Researcher: The target is ribose 5-phosphate isomerase B from the Parcubacteria group.

Target sequence: MTNSVIYLGADHAGFQLKERIKLMLTHEGFVVHDMGNTAFEQTDDYPDFAKLVGEKVAKGRLARGILVCGSGVGMSMAANKVKGVRAVLAYSEAIARAAVEHNSANVLCLGQSYIDMKAAEGVVRAFLDEKPSIEARHKRRVKKMKSLEVC

Starting minibinder: HLSFEERMDPIFDVFERRPKAAKAEAAAREAAAGGPNPEIEAELMRGLEADNEELLRAIRQLVEEDEEERRQ

In silico complex, binder last:
Amino acid sequence: MTNSVIYLGADHAGFQLKERIKLMLTHEGFVVHDMGNTAFEQTDDYPDFAKLVGEKVAKGRLARGILVCGSGVGMSMAANKVKGVRAVLAYSEAIARAAVEHNSANVLCLGQSYIDMKAAEGVVRAFLDEKPSIEARHKRRVKKMKSLEVC
Amino acid sequence: HLSFEERMDPIFDVFERRPKAAKAEAAAREAAAGGPNPEIEAELMRGLEADNEELLRAIRQLVEEDEEERRQ
């Protein structure tokens, strides 16, 4: 396989941006699994998608997740409660790259209401293109972060 | 001819702008009516649902056209 496996999720407030990201990544040859919603459903709840995507990402050695809601804030909080998930809410390419490089972020969260869809494509590409640092200080800090997941 | 991305962009531009306009109009109607109104909210939600169904149809058409062009 030439590209990473990507898990997507969005509630109703992020539905359109999620569909745009899905099209972009699928056309570029990524293996994309859309965890929902796949139709607009106003009464859906964002933590359900954070859980579905987060559990898949936590199991996959090279899997990445992208989660979209209205602001991305609650989605990132929910995703970070899933063991093994390191979610970043990022509105710039620089933040997305730093999150992957320094913090080994494996899930990107976006808010459809706070970013232009074209800019969101750039942030997604930055997130997927960047690789975690091998520096000991970053590895040590990620291990400490993981230890907070006791239970 | 236009690239896939150049065909994709206008579709999403329409469906980004239309819901924003609908929400702004609903808010103005509620302000004129003295505050939140369940009938205005229900109408807004039906419109947003229809817009997303139309978006999905436009996406299917884009993908089908792209696949056909690649076969030729």
């Amino acid at each position: 396989m030439t590209n990473s496996v990507i898990y997507l999720g969005a509630d109703h407030a992020g539905f359109q941006l999620k569909e745009r990201i899905k099209l972009m990544l699928t056309h570029e040859g990524f293996v994309v699994h859309d965890m929902g919603n796949t139709a607009f459903e106003q009464t859906d709840d964002y933590p359900d998608f954070a859980k579905l995507v987060g559990e898949k990402v936590a199991k996959g050695r090279l899997a990445r997740g992208i989660l979209v809601c209205g602001s991305g804030v609650g989605m990132s909080m929910a995703a970070n409660k899933v063991k093994g998930v390191r979610a970043v809410l990022a509105y710039s390419e620089a933040i997305a790259r730093a999150a992957v490089e320094h913090n080994s972020a494996n899930v990107l969260c976006l808010g459809q209401s706070y970013i232009d869809m074209k800019a969101a494509e750039g942030v997604v590409r930055a997130f997927l293109d960047e690789k975690p640092s091998i520096e000991a200080r970053h590895k040590r800090r990620v291990k400490k972060m993981k230890s907070l997941e006791v239970c | 001819h236009l690239s896939f991305e150049e065909r994709m962009d206008p579709i999403f531009d329409v469906f980004e702008r239309r819901p924003k306009a609908a929400k702004a109009e609903a808010a103005a109607r509620e302000a004129a009516a003295g505050g939140p109104n369940p009938e205005i909210e229900a109408e807004l939600m039906r419109g947003l649902e229809a817009d997303n169904e139309e978006l999905l149809r436009a996406i299917r058409q884009l993908v089908e056209e792209d696949e056909e062009e690649r076969r030729q």

Modeller: All structures and binding effects here are computed predictions, and none has been measured.

Researcher: What does P19E do in the binder's first helix?

Modeller: Predicted affinity rises sharply. Pro19 only grazes the target's Gln16, whereas glutamate hydrogen bonds to both Gln16 and Gln112. Reaching these amides probably helps, as may removing a proline from a helix. This mutant becomes the parent sequence.

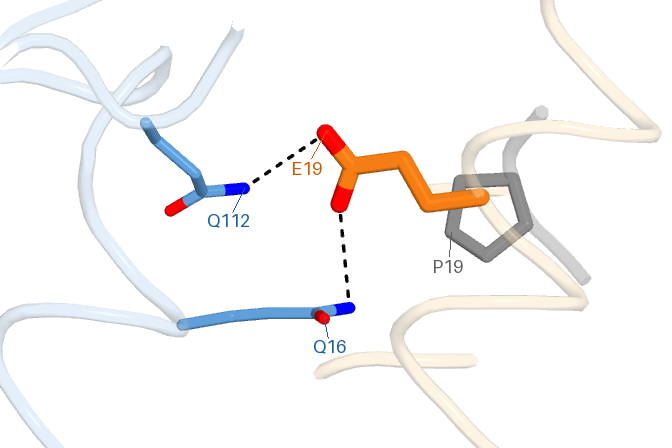
P19E beside target Gln16 and Gln112, with the old side chain gray, the new one orange and target residues blue. Dashes in these pictures mark polar contacts in a single prediction; some don't hold up in repeat predictions, and the text doesn't count them.

Researcher: And F12Q in the first helix, with M45G and R70S in the second?

Modeller: They are predicted to weaken binding greatly, leaving no reliable pose. In the parent sequence, Phe12 rests against the target's Glu19, Arg20, Leu23 and Met117, Met45 against its Gln42, and Arg70 hydrogen bonds to its His27. Smaller side chains could give up much of this, but the three effects cannot be separated.

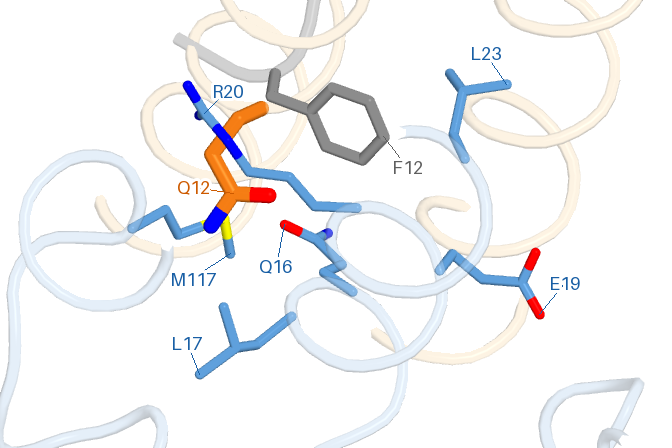
F12Q overlaid on the parent sequence's pose, near target Glu19, Arg20, Leu23 and Met117.

Researcher: What about M8V and E16G in the first helix, plus E49K in the second?

Modeller: Predicted affinity rises, making this the parent sequence. Positions 8 and 49 still touch the target's Leu23 and Phe40, respectively. Glycine gives up Glu16's contact with target Met117, but also removes a negative charge near target Asp116. The backbones of binder Phe15 and Gly16 now hydrogen bond to target Gln16. Less repulsion and a closer fit are plausible causes, though no mutation is tested alone.

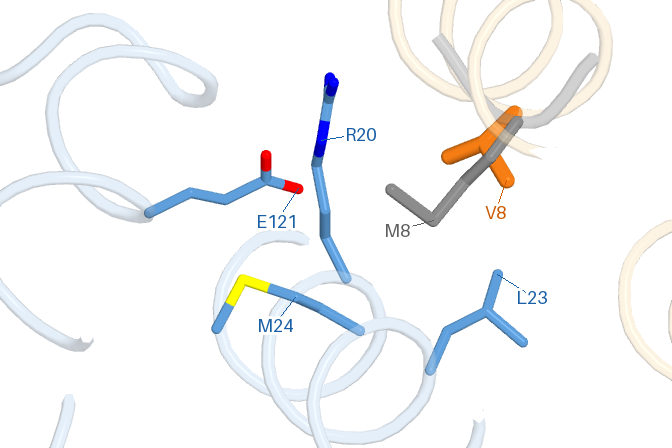
M8V near target Arg20, Leu23 and Met24.

Researcher: Suppose V8M and G16E undo two of those, alongside E19Q?

Modeller: That is predicted to weaken binding. Met8 still meets the target's Leu23, and the new Gln19 hydrogen bonds to its Gln16 and Gln112. However, Glu16 again lies near target Asp116, and binder Phe15 loses its backbone bond. This fits a preference for glycine at 16 without proving it.

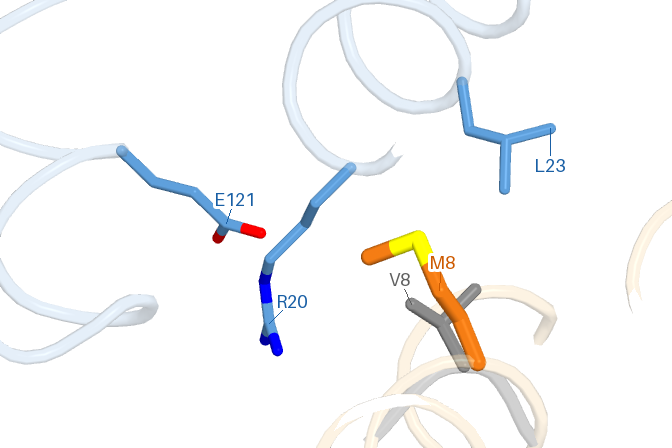
V8M near target Arg20 and Leu23.

Researcher: How does L55H fare, in the second helix?

Modeller: Predicted affinity falls steeply. Histidine lies against target Gln16 as leucine does, but the backbone bonds from binder Phe15 and Gly16 to that glutamine disappear. The polar ring may disturb how Gln16 sits between the binder's helices.

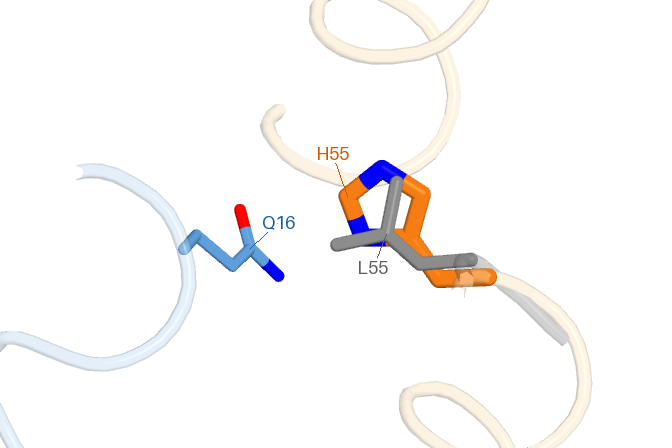
L55H beside target Gln16.

Researcher: And D66N, farther along that helix?

Modeller: It is predicted to weaken binding. Asp66 hardly reaches the target's His27, while asparagine touches its Thr26 and His27 and hydrogen bonds to Thr26 and the Leu23 backbone. These gains do not explain the decline, although binder Phe15 does lose its bond to target Gln16.

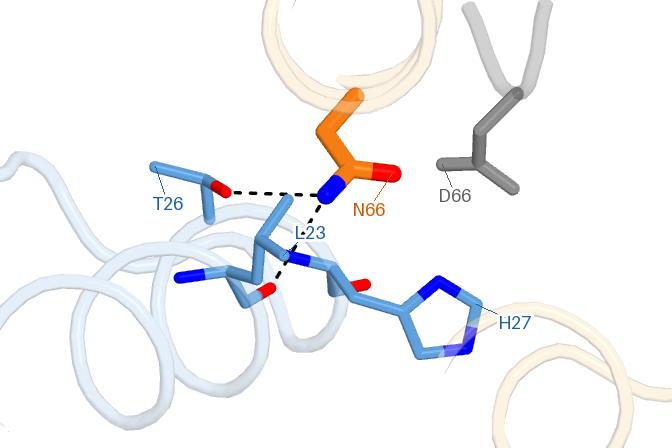
D66N near target Leu23, Thr26 and His27, with the old binder overlaid on the new pose.

Researcher: What happens with N52S, L55Y and I59A, all in the second helix?

Modeller: Predicted affinity falls. Serine keeps Asn52's contacts with the target's Phe15 and Phe40 but drops its hydrogen bond to Gln16, perhaps being too short. Tyr55 spreads across target Phe15, Gln16 and Glu19, and Ala59 offers target Leu23 less surface than isoleucine does. Any of these could contribute.

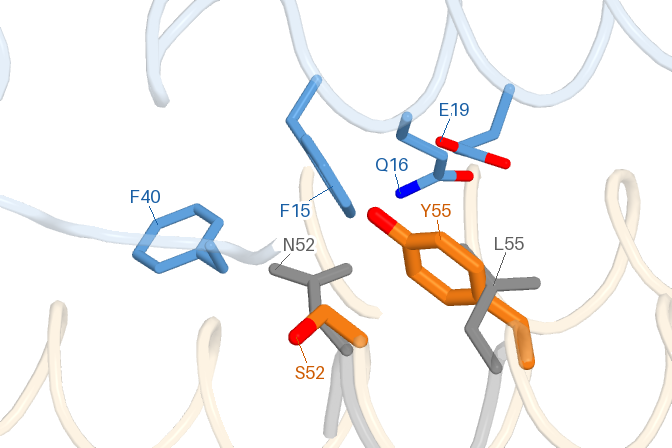
N52S and L55Y among target Phe15, Gln16, Glu19 and Phe40.

Researcher: What about N37H, in the binder's loop?

Modeller: Predicted affinity stays about the same. Neither side chain makes lasting contact with the target, so the parent sequence stands.

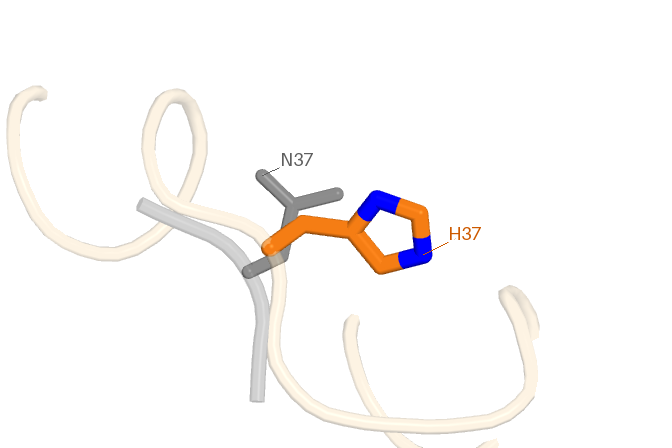
N37H, with no target residue close enough to draw.

Researcher: And E41H, early in the second helix?

Modeller: Predicted binding hardly changes. Neither residue engages the target steadily. Binder Lys49 gains a salt bridge to the target's own Glu41, without evident benefit, and the mutation is not kept.

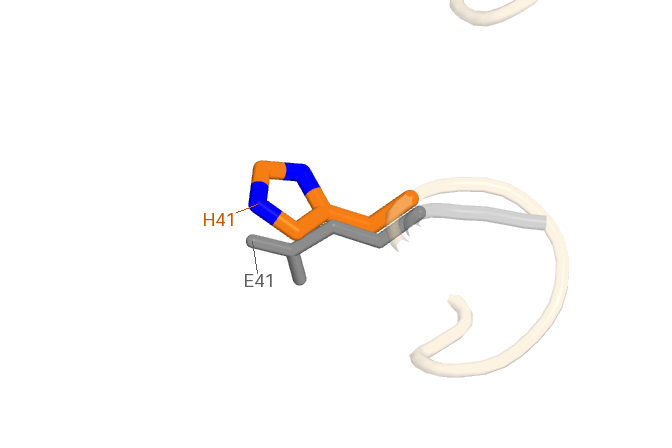
E41H, with no target residue within drawing range.

Researcher: Back at position 66, what does D66W do?

Modeller: It leaves predicted affinity roughly level and is not carried forward. Tryptophan rests on the target's His27, and binder Lys49 gains bonds to target Glu41 and the Phe40 backbone. Since this mutant also removes the negative charge, charge loss alone seems a poor explanation for the D66N result.

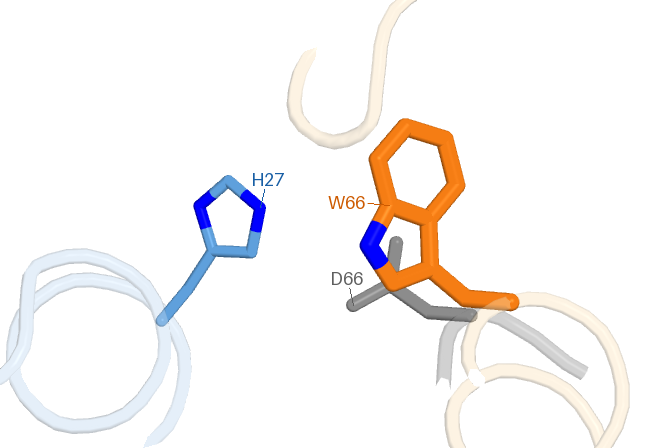
D66W beside target His27.

Researcher: How about F12Y by itself?

Modeller: It is predicted to weaken binding severely, and the binder can no longer be placed with confidence. Tyrosine adds just a hydroxyl to the ring lying against the target's Glu19, Arg20, Leu23 and Met117. That site may lack room or a hydrogen-bonding partner for it.

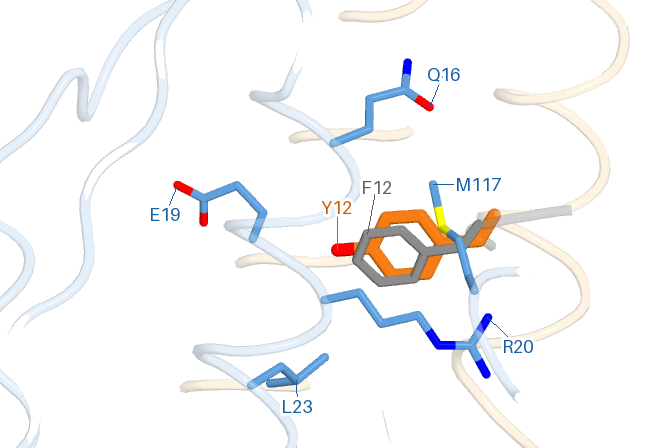
F12Y overlaid on the parent sequence's pose, near target Glu19, Arg20, Leu23 and Met117.

Researcher: What do E19D, L56Q and R70F do together?

Modeller: Predicted affinity falls. The shorter Asp19 loses the hydrogen bond to target Gln112. In the second helix, Gln56 keeps leucine's contact with the target's Phe15 and bonds to its Thr38 backbone, but leaves its Glu19. Phe70 loses arginine's already faint contact with target His27. Binder Gly16 also stops bonding to target Gln16. Reduced reach at 19 is one plausible cause.

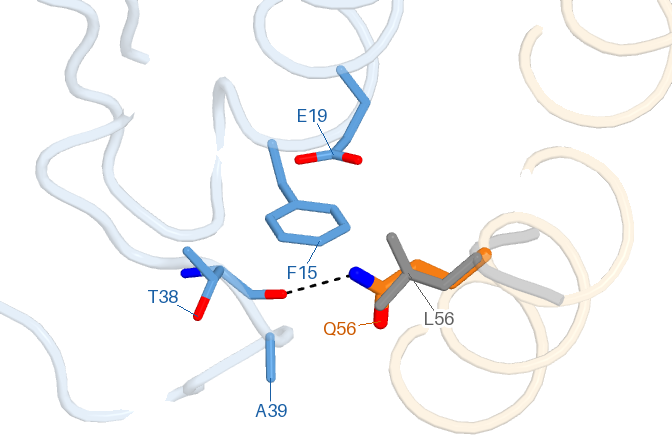
L56Q near target Phe15, Glu19 and Thr38.

Researcher: And F12L, which keeps that position hydrophobic?

Modeller: Predicted affinity plunges, with no dependable pose. Leucine is smaller and branched, and may not fill the space among the target's Arg20, Leu23 and Met117. Together with F12Y, this suggests the site needs phenylalanine's particular size and flat shape.

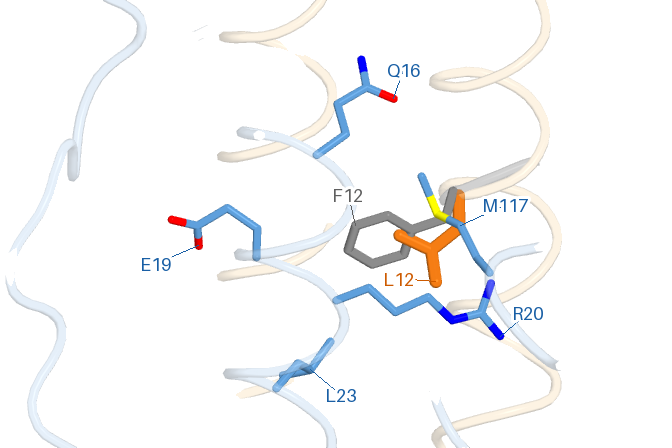
F12L overlaid on the parent sequence's pose, near target Arg20, Leu23 and Met117.

Researcher: What about E30M, in the first helix?

Modeller: Predicted binding is essentially unchanged. Neither glutamate nor methionine holds a contact with the target, and the parent sequence keeps Glu30.

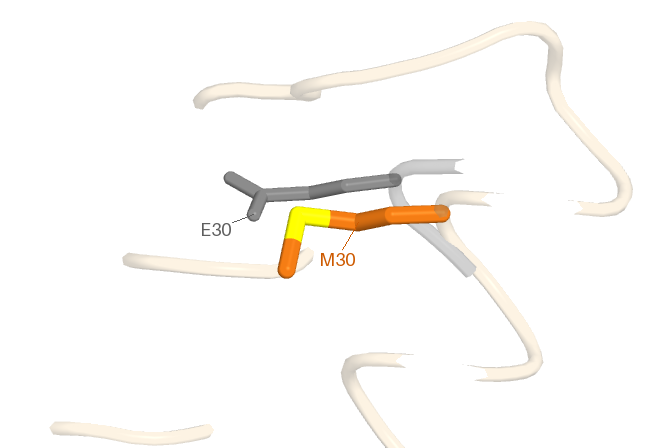
E30M, with no target residue near enough to show.

Researcher: What if V8M comes with P10R in the first helix and E53D in the second?

Modeller: The combination is predicted to strengthen binding and becomes the parent sequence. Val8 reaches only the target's Leu23, while Met8 also reaches Met24. Binder Glu19 now rests against target Gln16 too. Positions 10 and 53 have no persistent target contact before or after, though replacing proline may steady the helix. Met8 also appears in a mutant with lower predicted affinity, so it cannot simply take the credit.

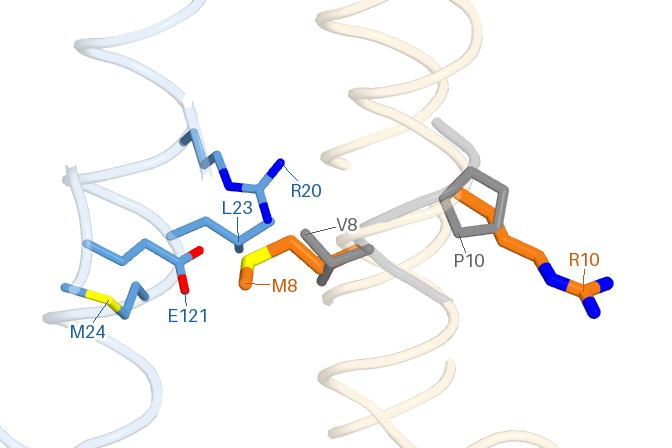
V8M and P10R, with target Arg20, Leu23, Met24 and Glu121.

Researcher: And E19L with L56F and D66G?

Modeller: Predicted affinity falls a long way. Leucine at 19 cannot hydrogen bond to target Gln112. Phe56 loses leucine's contacts with the target's Phe15 and Glu19, merely brushing Thr38, and Gly66 loses the bond that Asp66 now makes to target His27. Both binder backbone bonds to target Gln16 vanish as well. The losses are too widespread to assign to one mutation.

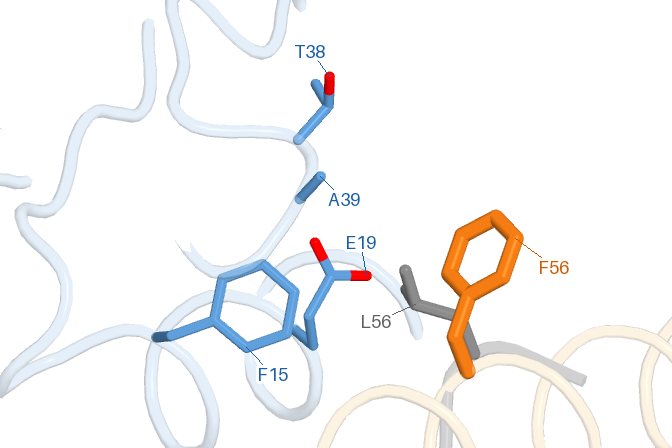
L56F near target Phe15, Glu19 and Thr38.

Researcher: Which design is best overall?

Modeller: The one carrying P10R, E16G, P19E, E49K and E53D, with Met8 restored. Its modelled interface is confident, and its predicted affinity is far above that of the start.

Final sequence: HLSFEERMDRIFDVFGRREKAAKAEAAAREAAAGGPNPEIEAELMRGLKADNDELLRAIRQLVEEDEEERRQ

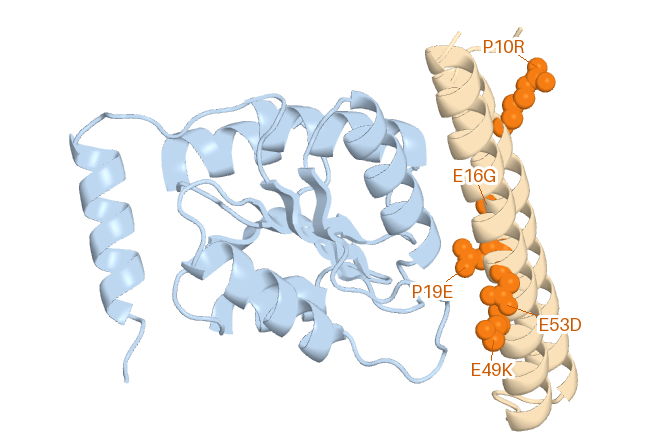
The final complex, with the target pale blue, the binder pale orange and side chains that differ from the start as orange spheres.

Researcher: So what does this target want from a binder?

Modeller: The predictions favor phenylalanine at binder position 12, against the target's Glu19, Arg20 and Met117. Around target Gln16, they favor Leu55 and a glutamate at 19 long enough to reach target Gln112. Gly16, Asn52 and Leu56 also look useful, though that evidence comes from combined mutations.

The best model covers target Leu23 with hydrophobic Phe4, Met8 and Ile59, and target Phe40 with Met45, Leu48, Lys49 and Asn52. Binder Asp9 forms salt bridges to target Arg20 and Lys118, though it is never varied.

The predictions argue against replacing Phe12, even conservatively, and against proline at 19, histidine at 55, asparagine at 66 and probably negative charge near target Asp116. Extra contacts around target His27, and the substitutions at binder positions 30, 37 and 41, bring no predicted gain.